The surface this binder covers is mostly one helix of its target, a DUF4142 domain-containing protein from Flavobacterium. Alanines, valines and a leucine form a hydrophobic strip along that helix, with polar and charged residues around it and on nearby loops.

Target sequence: MKKVPFRKSLLATALFASIAFTSCKNETATVDSKEVAEEQNETAVENAKVVLNEAEDNSKVFIDLAEFELAQKELAVLAQKRAVSPDVKNLAKKIAEGHTASLKELSEATKERGISVPTTLTADGMSQVEALDKKKGQEFDVEYIDKAITSHRDAIQKYQGEASKVKDPEVKAWLDKKVVDLQGHFDMINNLISKSRK

Starting binder: SKEERYMIGKELIKLTKEYVNNPKNPDIKREFKDFNDENFGSYTEDELRAFVKEQFAAHGLPLNPPQIDVIVKLILIVMAQ

Here is the predicted structure of the unmutated complex.
Amino acid sequence: MKKVPFRKSLLATALFASIAFTSCKNETATVDSKEVAEEQNETAVENAKVVLNEAEDNSKVFIDLAEFELAQKELAVLAQKRAVSPDVKNLAKKIAEGHTASLKELSEATKERGISVPTTLTADGMSQVEALDKKKGQEFDVEYIDKAITSHRDAIQKYQGEASKVKDPEVKAWLDKKVVDLQGHFDMINNLISKSRK
Amino acid sequence: SKEERYMIGKELIKLTKEYVNNPKNPDIKREFKDFNDENFGSYTEDELRAFVKEQFAAHGLPLNPPQIDVIVKLILIVMAQ
């Protein structure tokens, strides 16, 4: 039976090997070893708490993003079929294609990171699709466009905010790219609204 | 077995969360120590690091290398007490 070597598991030994500080290289036991040990334990606990919070926050970001992407894709797929305006149908096709591509990229990124995300429409997403599906004719088009611009604006603000707080540079880069993609969708929706003068 | 590792990993994560949120509770600290002694007492540090990496990822909380080191350090400190 092989135990972790006592010296390898002792933090005092690791501090000696790791420290780049030339004038204070080790914590010593000669002054107050009990107080030093208690402080090291408290620091280790606080550091682990931060790590657990960071890991949960990163996973939540990807879960929320997948839920959003699935809902926007399905709303756009529905609008591609049901919208009466040719311009709205064409917009919905482009938005559906964008979110489909984004879901593929997200699936690959989350698989590489070992993060489990929704792969099918969530209960909130289903409620949104059902609410839109109850609309008819021109009211459907107005409702889809209103939902689409609001949802994209809100997502841009949310993911810009999350990108500014995320410490993992790969997650930050992912969110920054996603914000750019969503801005492109927002611009297309806004241009259609401007043309319609409604 | 693979199933046993998954269940141990789940319990490790649960007890780690309980301990870091209640570090002055002697019953919670003792439970965390006893769990780690029982399951990892014969592990090398590298074996423990591999287990933490594997199991945190398997439970949807993937860690980067510095984060793995933080969790491993906490476990080793508690086991040394």

The binder's Tyr19, Val20, Pro23, Phe56, Val70, Ile71 and Leu74 cover the strip, which runs from the target's Ala44 to Leu52. All structures and changes in binding described here are computed, not measured. Each round alters the incumbent, the best design so far, and is compared with it. Substituted residues belong to the binder, and the residues they touch belong to the target.

In round 1, what comes of phenylalanine in place of Ser42, a loop residue resting against the target's Met1?

Prediction: Affinity stays about the same, and the starting design remains the incumbent. The ring lies against Lys3 instead, and the target's N-terminal end may offer it little to grip.

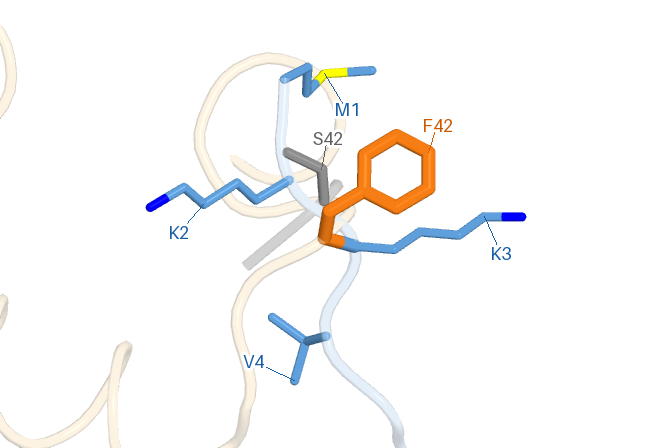
Phenylalanine in place of Ser42 near the target's Met1 and Lys3, with the old side chain gray, the new one orange and target residues blue. Throughout, dashed lines are the polar contacts of just the one model drawn; the text goes by what most predictions agree on, which may be fewer bonds.

Gln67, in the binder's fourth helix, touches Val51 and hydrogen-bonds to Glu54. What happens in round 2 with asparagine in its place?

Prediction: No real change in affinity is expected. The pose shifts, and the shorter amide keeps Val51 but loses the hydrogen bond, which apparently contributes little.

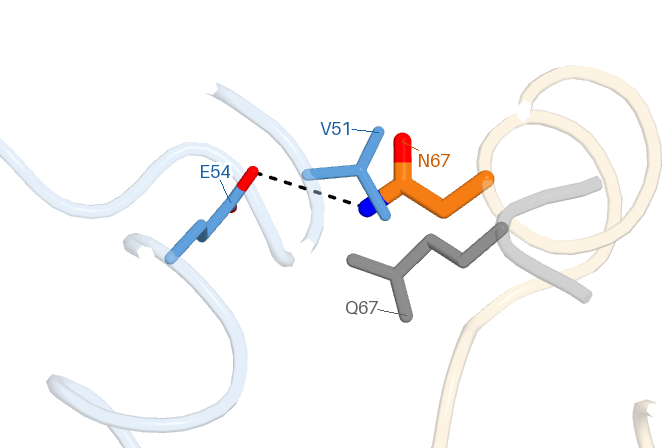
Asparagine in place of Gln67, beside the target's Val51 and Glu54.

Round 3 puts glycine in place of Ser42, next to Met1, and arginine in place of Phe56, which leans on Leu52 from the third helix. How does the pair fare?

Prediction: Predicted affinity falls sharply, and no reliable pose emerges. A charge where an aromatic ring met a leucine is the likelier cause, though the two substitutions are not separated.

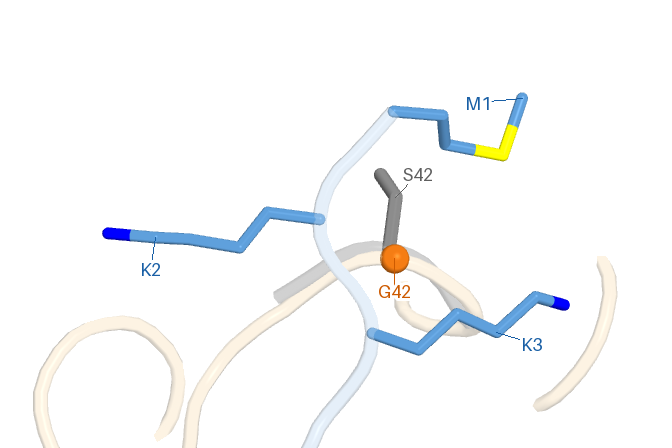
Glycine in place of Ser42, overlaid on the earlier pose near the target's Met1, Lys2 and Lys3.

Round 4 tries lysine in place of Glu45, which has no lasting target contact, asparagine in place of Phe56, the partner of Leu52, and phenylalanine in place of Ile77, which grazes Gln40, Asn41 and Ala44. What follows?

Prediction: This variant is predicted to bind much worse. Phe77 settles against Gln40 and Ala44, but neither Lys45 nor Asn56 holds a contact. The binder also loses its Lys17 salt bridge to Glu56 and its Gly60 hydrogen bond to Ser59. Both polar replacements of Phe56 accompany large losses, suggesting that Leu52 needs hydrophobic cover.

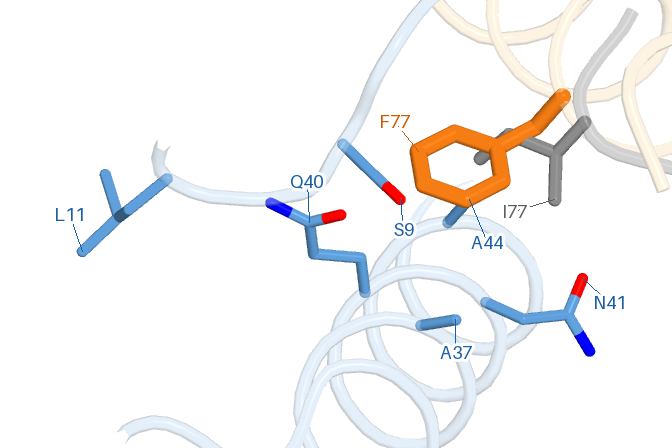
Phenylalanine in place of Ile77, near the target's Gln40, Asn41 and Ala44.

What about histidine in place of that same lightly engaged Ile77, alone, in round 5?

Prediction: Computed affinity is essentially unchanged. His77 hydrogen-bonds to Asn41, but at the interface's edge such a bond may merely replace one with water.

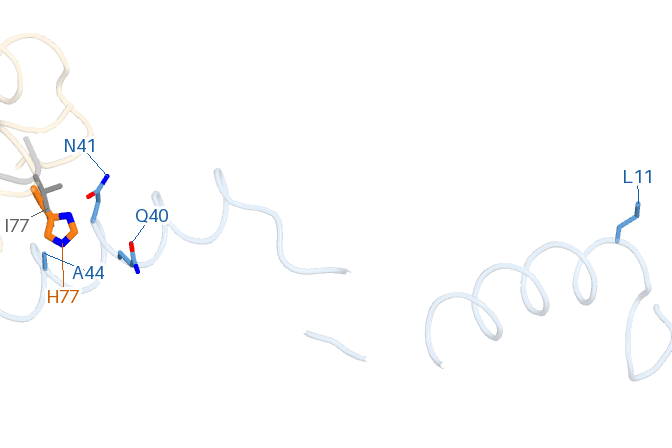
Histidine in place of Ile77, near the target's Gln40, Asn41 and Ala44.

Round 6 combines methionine in place of Thr16, which brushes Leu52 from the first helix, with glycine in place of Ser42, the neighbor of Met1. Does affinity move?

Prediction: It stays roughly level. In a shifted pose, Met16 reaches Leu52 and Gly42 has no stable partner. Glycine's being tolerated here points further toward Arg56 as the trouble in round 3.

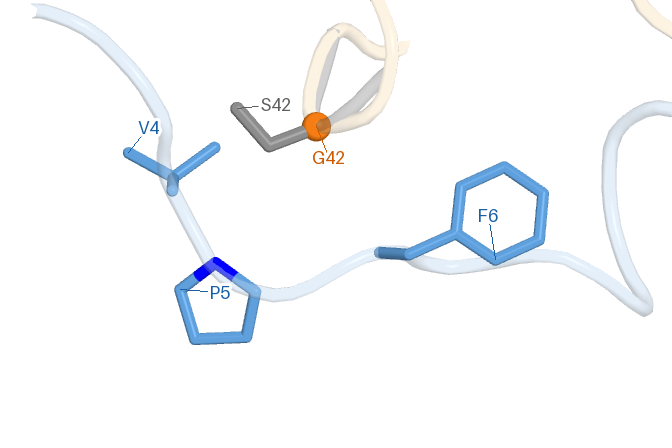
Glycine in place of Ser42, with the old binder overlaid on the new pose near the target's Val4, Pro5 and Phe6.

In round 7, what is the effect of aspartate in place of Tyr43, which skims Lys2, and histidine in place of Leu76, which rests on Val4?

Prediction: The variant is predicted to bind about as well as the incumbent. Neither new residue keeps a contact, so the target's N-terminal end again seems dispensable.

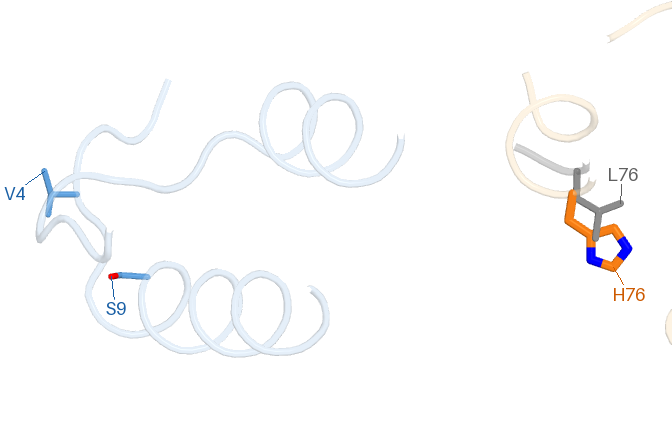
Histidine in place of Leu76, near the target's Val4 and Ser9.

Round 8 brings serine in place of Ala57, just within reach of Gly114, and methionine in place of Gln67, the partner of Val51 and Glu54. Which way does it go?

Prediction: The pair is expected to enhance affinity and becomes the incumbent. Ser57 hydrogen-bonds to the backbone of Arg113, while Met67 lies across Val51, Glu54 and Ala55. A flexible nonpolar chain plausibly suits this end of the strip better than either amide, but the gain could come from either substitution.

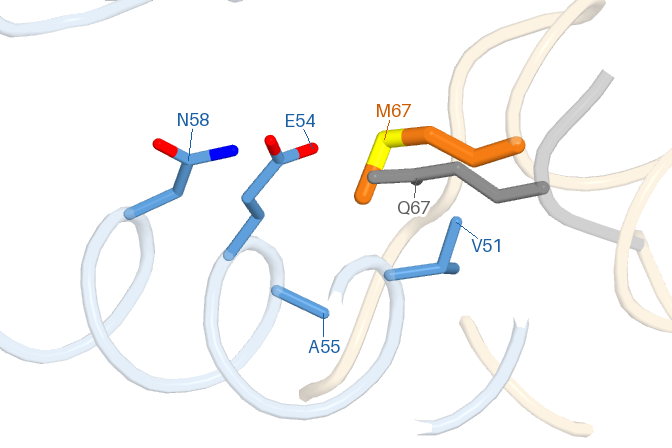
Methionine in place of Gln67, beside the target's Val51, Glu54 and Ala55.

Round 9 has tryptophan in place of Thr16, near Leu52, tyrosine in place of Ile77, near Asn41, and histidine in place of Gly60, whose backbone now hydrogen-bonds to both Ser59 and Gly114. What do three larger side chains do?

Prediction: They are expected to reduce affinity greatly, and the binder finds no dependable pose. Glycine probably lets its loop approach the target closely, although crowding by either of the other rings could also be responsible.

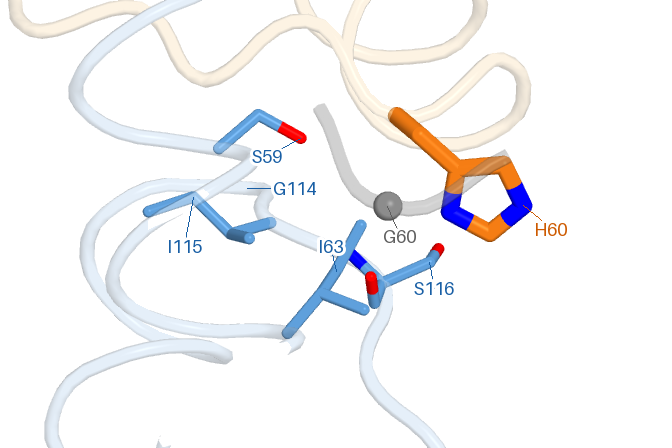
Histidine in place of Gly60, near the target's Ser59, Gly114 and Ile115.

The binder's terminal Gln81 hydrogen-bonds to Asn41. How does aspartate in its place fare in round 10?

Prediction: Expected affinity hardly moves. The bond disappears, and a presumably mobile chain end seems to have had little to lose.

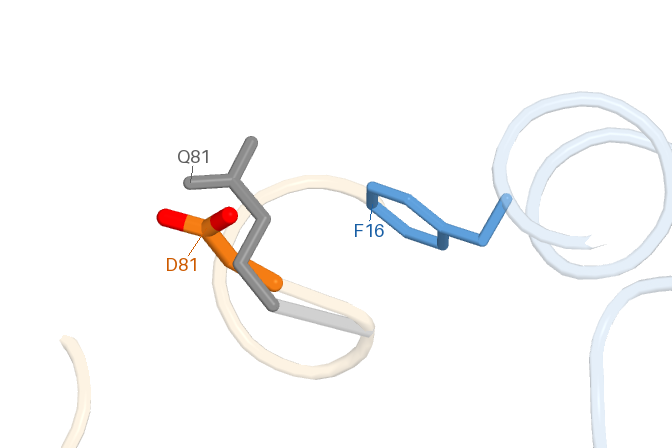
Aspartate in place of Gln81, with the old binder overlaid on the new pose near the target's Phe16.

Round 11 puts alanine in place of Pro23, which sits against Val45, and valine in place of Ile71, which spans Ala48, Val51 and Leu52. What results?

Prediction: Predicted affinity falls steeply, with no trustworthy pose. Both substitutions remove carbon from over the strip, so a looser fit is plausible, and losing proline may also relax its loop.

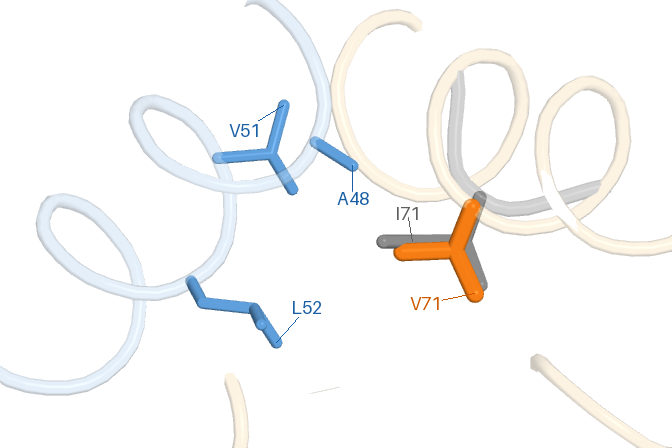
Valine in place of Ile71, overlaid on the earlier pose beside the target's Ala48, Val51 and Leu52.

Round 12 tests leucine in place of Lys17, salt-bridged to Glu56, serine in place of Tyr19, against Val45, and valine in place of Leu61, against Ala55 and Glu56. How does it compare?

Prediction: It is predicted to bind far worse, and its placement is uncertain. A charge pair is removed and two packing side chains shrink, so the blame cannot be divided.

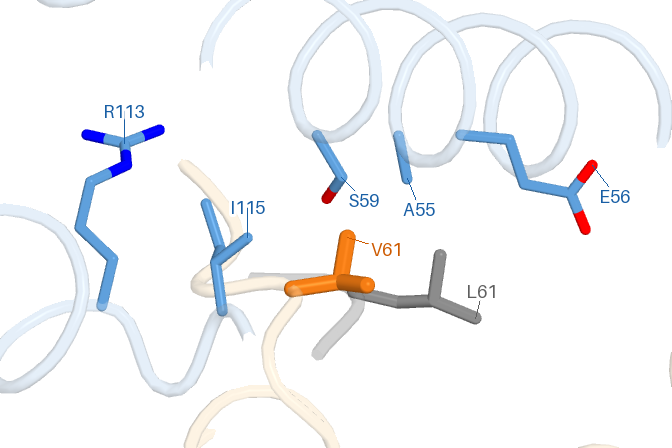
Valine in place of Leu61, overlaid on the earlier pose near the target's Ala55, Glu56 and Ser59.

Pro62 lies in a loop against Arg113 and Ile115. What does lysine in its place do in round 13?

Prediction: Predicted affinity rises, making this the incumbent. Lys62 still touches Arg113 and forms a salt bridge with Glu170, which seems to outweigh the nearness of two positive charges.

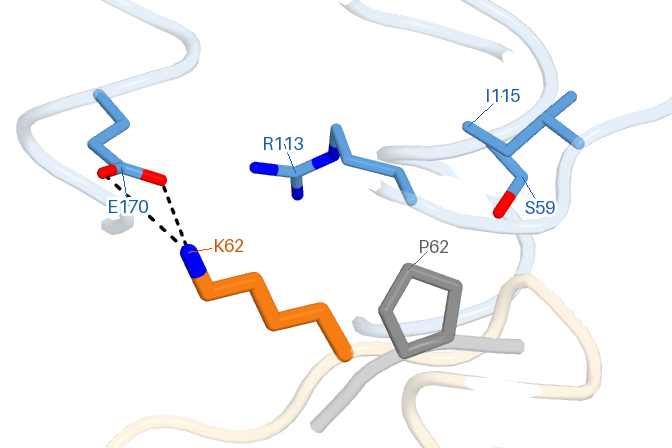
Lysine in place of Pro62, among the target's Arg113, Ile115 and Glu170.

Round 14 pairs isoleucine in place of Asp37, which makes no regular target contact, with asparagine in place of His59, which only grazes Gly114. What is the outcome?

Prediction: A large loss of affinity is expected. The pose shifts and the binder's Met79 meets the target's Phe6, but neither new residue holds a contact. The contacts do not explain the loss.

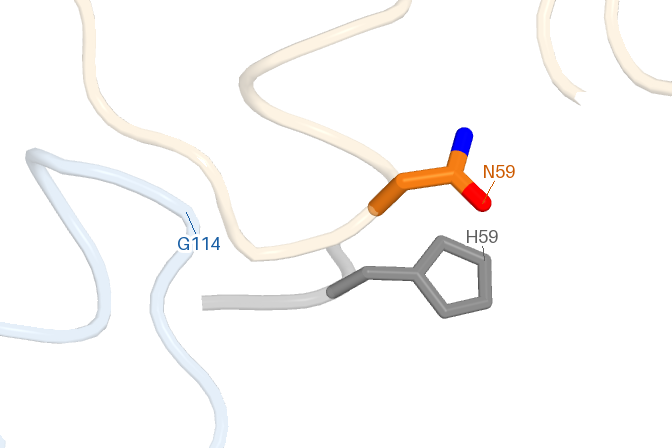
Asparagine in place of His59, near the target's Gly114.

Round 15 uses isoleucine in place of Asp37 and threonine in place of Asn64, both without lasting contacts, plus lysine in place of Ser57, which now only brushes Arg113 and Gly114. How does this combination do?

Prediction: It is predicted to bind better and becomes the incumbent. Lys57 lies against Glu112, Thr64 meets Asp168, and the binder's Lys17 gains contact with Leu52. Wider coverage of the acidic rim may help, though no substitution is isolated. Ile37 remains unengaged, and its presence here suggests that Asn59 caused round 14's loss, perhaps by disturbing the binder's fold.

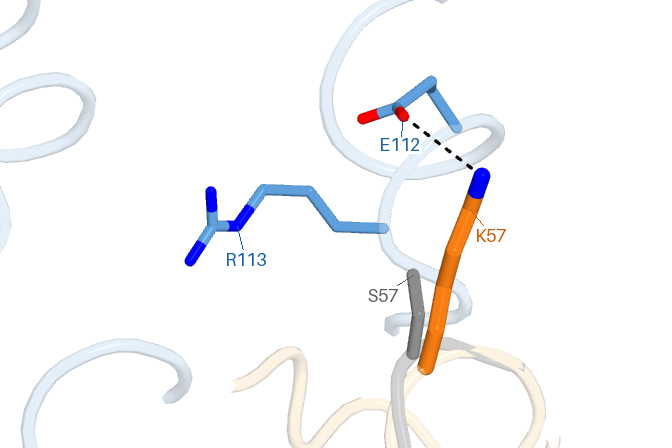
Lysine in place of Ser57, beside the target's Glu112 and Arg113.

This design is the best overall, with a confidently modelled interface and far higher predicted affinity than the start. It carries Met67 from round 8, Lys62 from round 13, and Ile37, Lys57 and Thr64 from round 15.

Final binder: SKEERYMIGKELIKLTKEYVNNPKNPDIKREFKDFNIENFGSYTEDELRAFVKEQFKAHGLKLTPPMIDVIVKLILIVMAQ

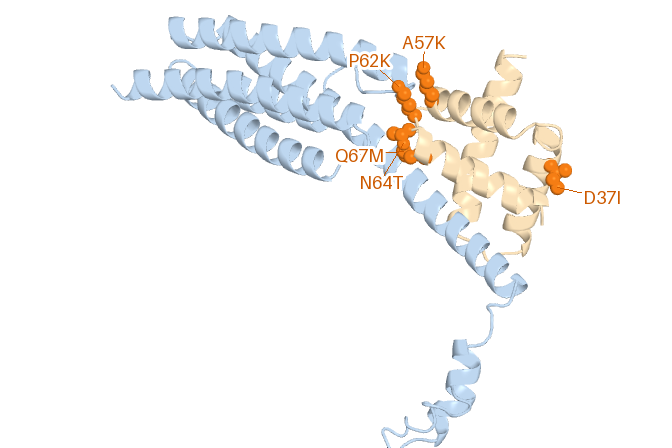
The final complex, with the target pale blue, the binder pale orange and side chains that differ from the start shown as orange spheres.

For this target, the predictions favor full-sized, largely nonpolar side chains over the central strip: the binder's Tyr19, Val20 and Pro23 at Val45, Phe56 at Leu52, Leu61 and Met67 near Ala55, and Val70, Ile71 and Leu74 around Ala48. At the rim they favor binder lysines facing target glutamates, with Lys17 at Glu56, Lys57 at Glu112 and, best supported, Lys62 at Glu170. They also favor keeping the binder's Gly60 and His59. They disfavor shrinking the hydrophobic contacts, making binder position 56 polar or adding bulk at position 60, although each was tested only alongside other substitutions. Contacts with the target's N-terminal end and hydrogen bonds to its Asn41 appear to matter little.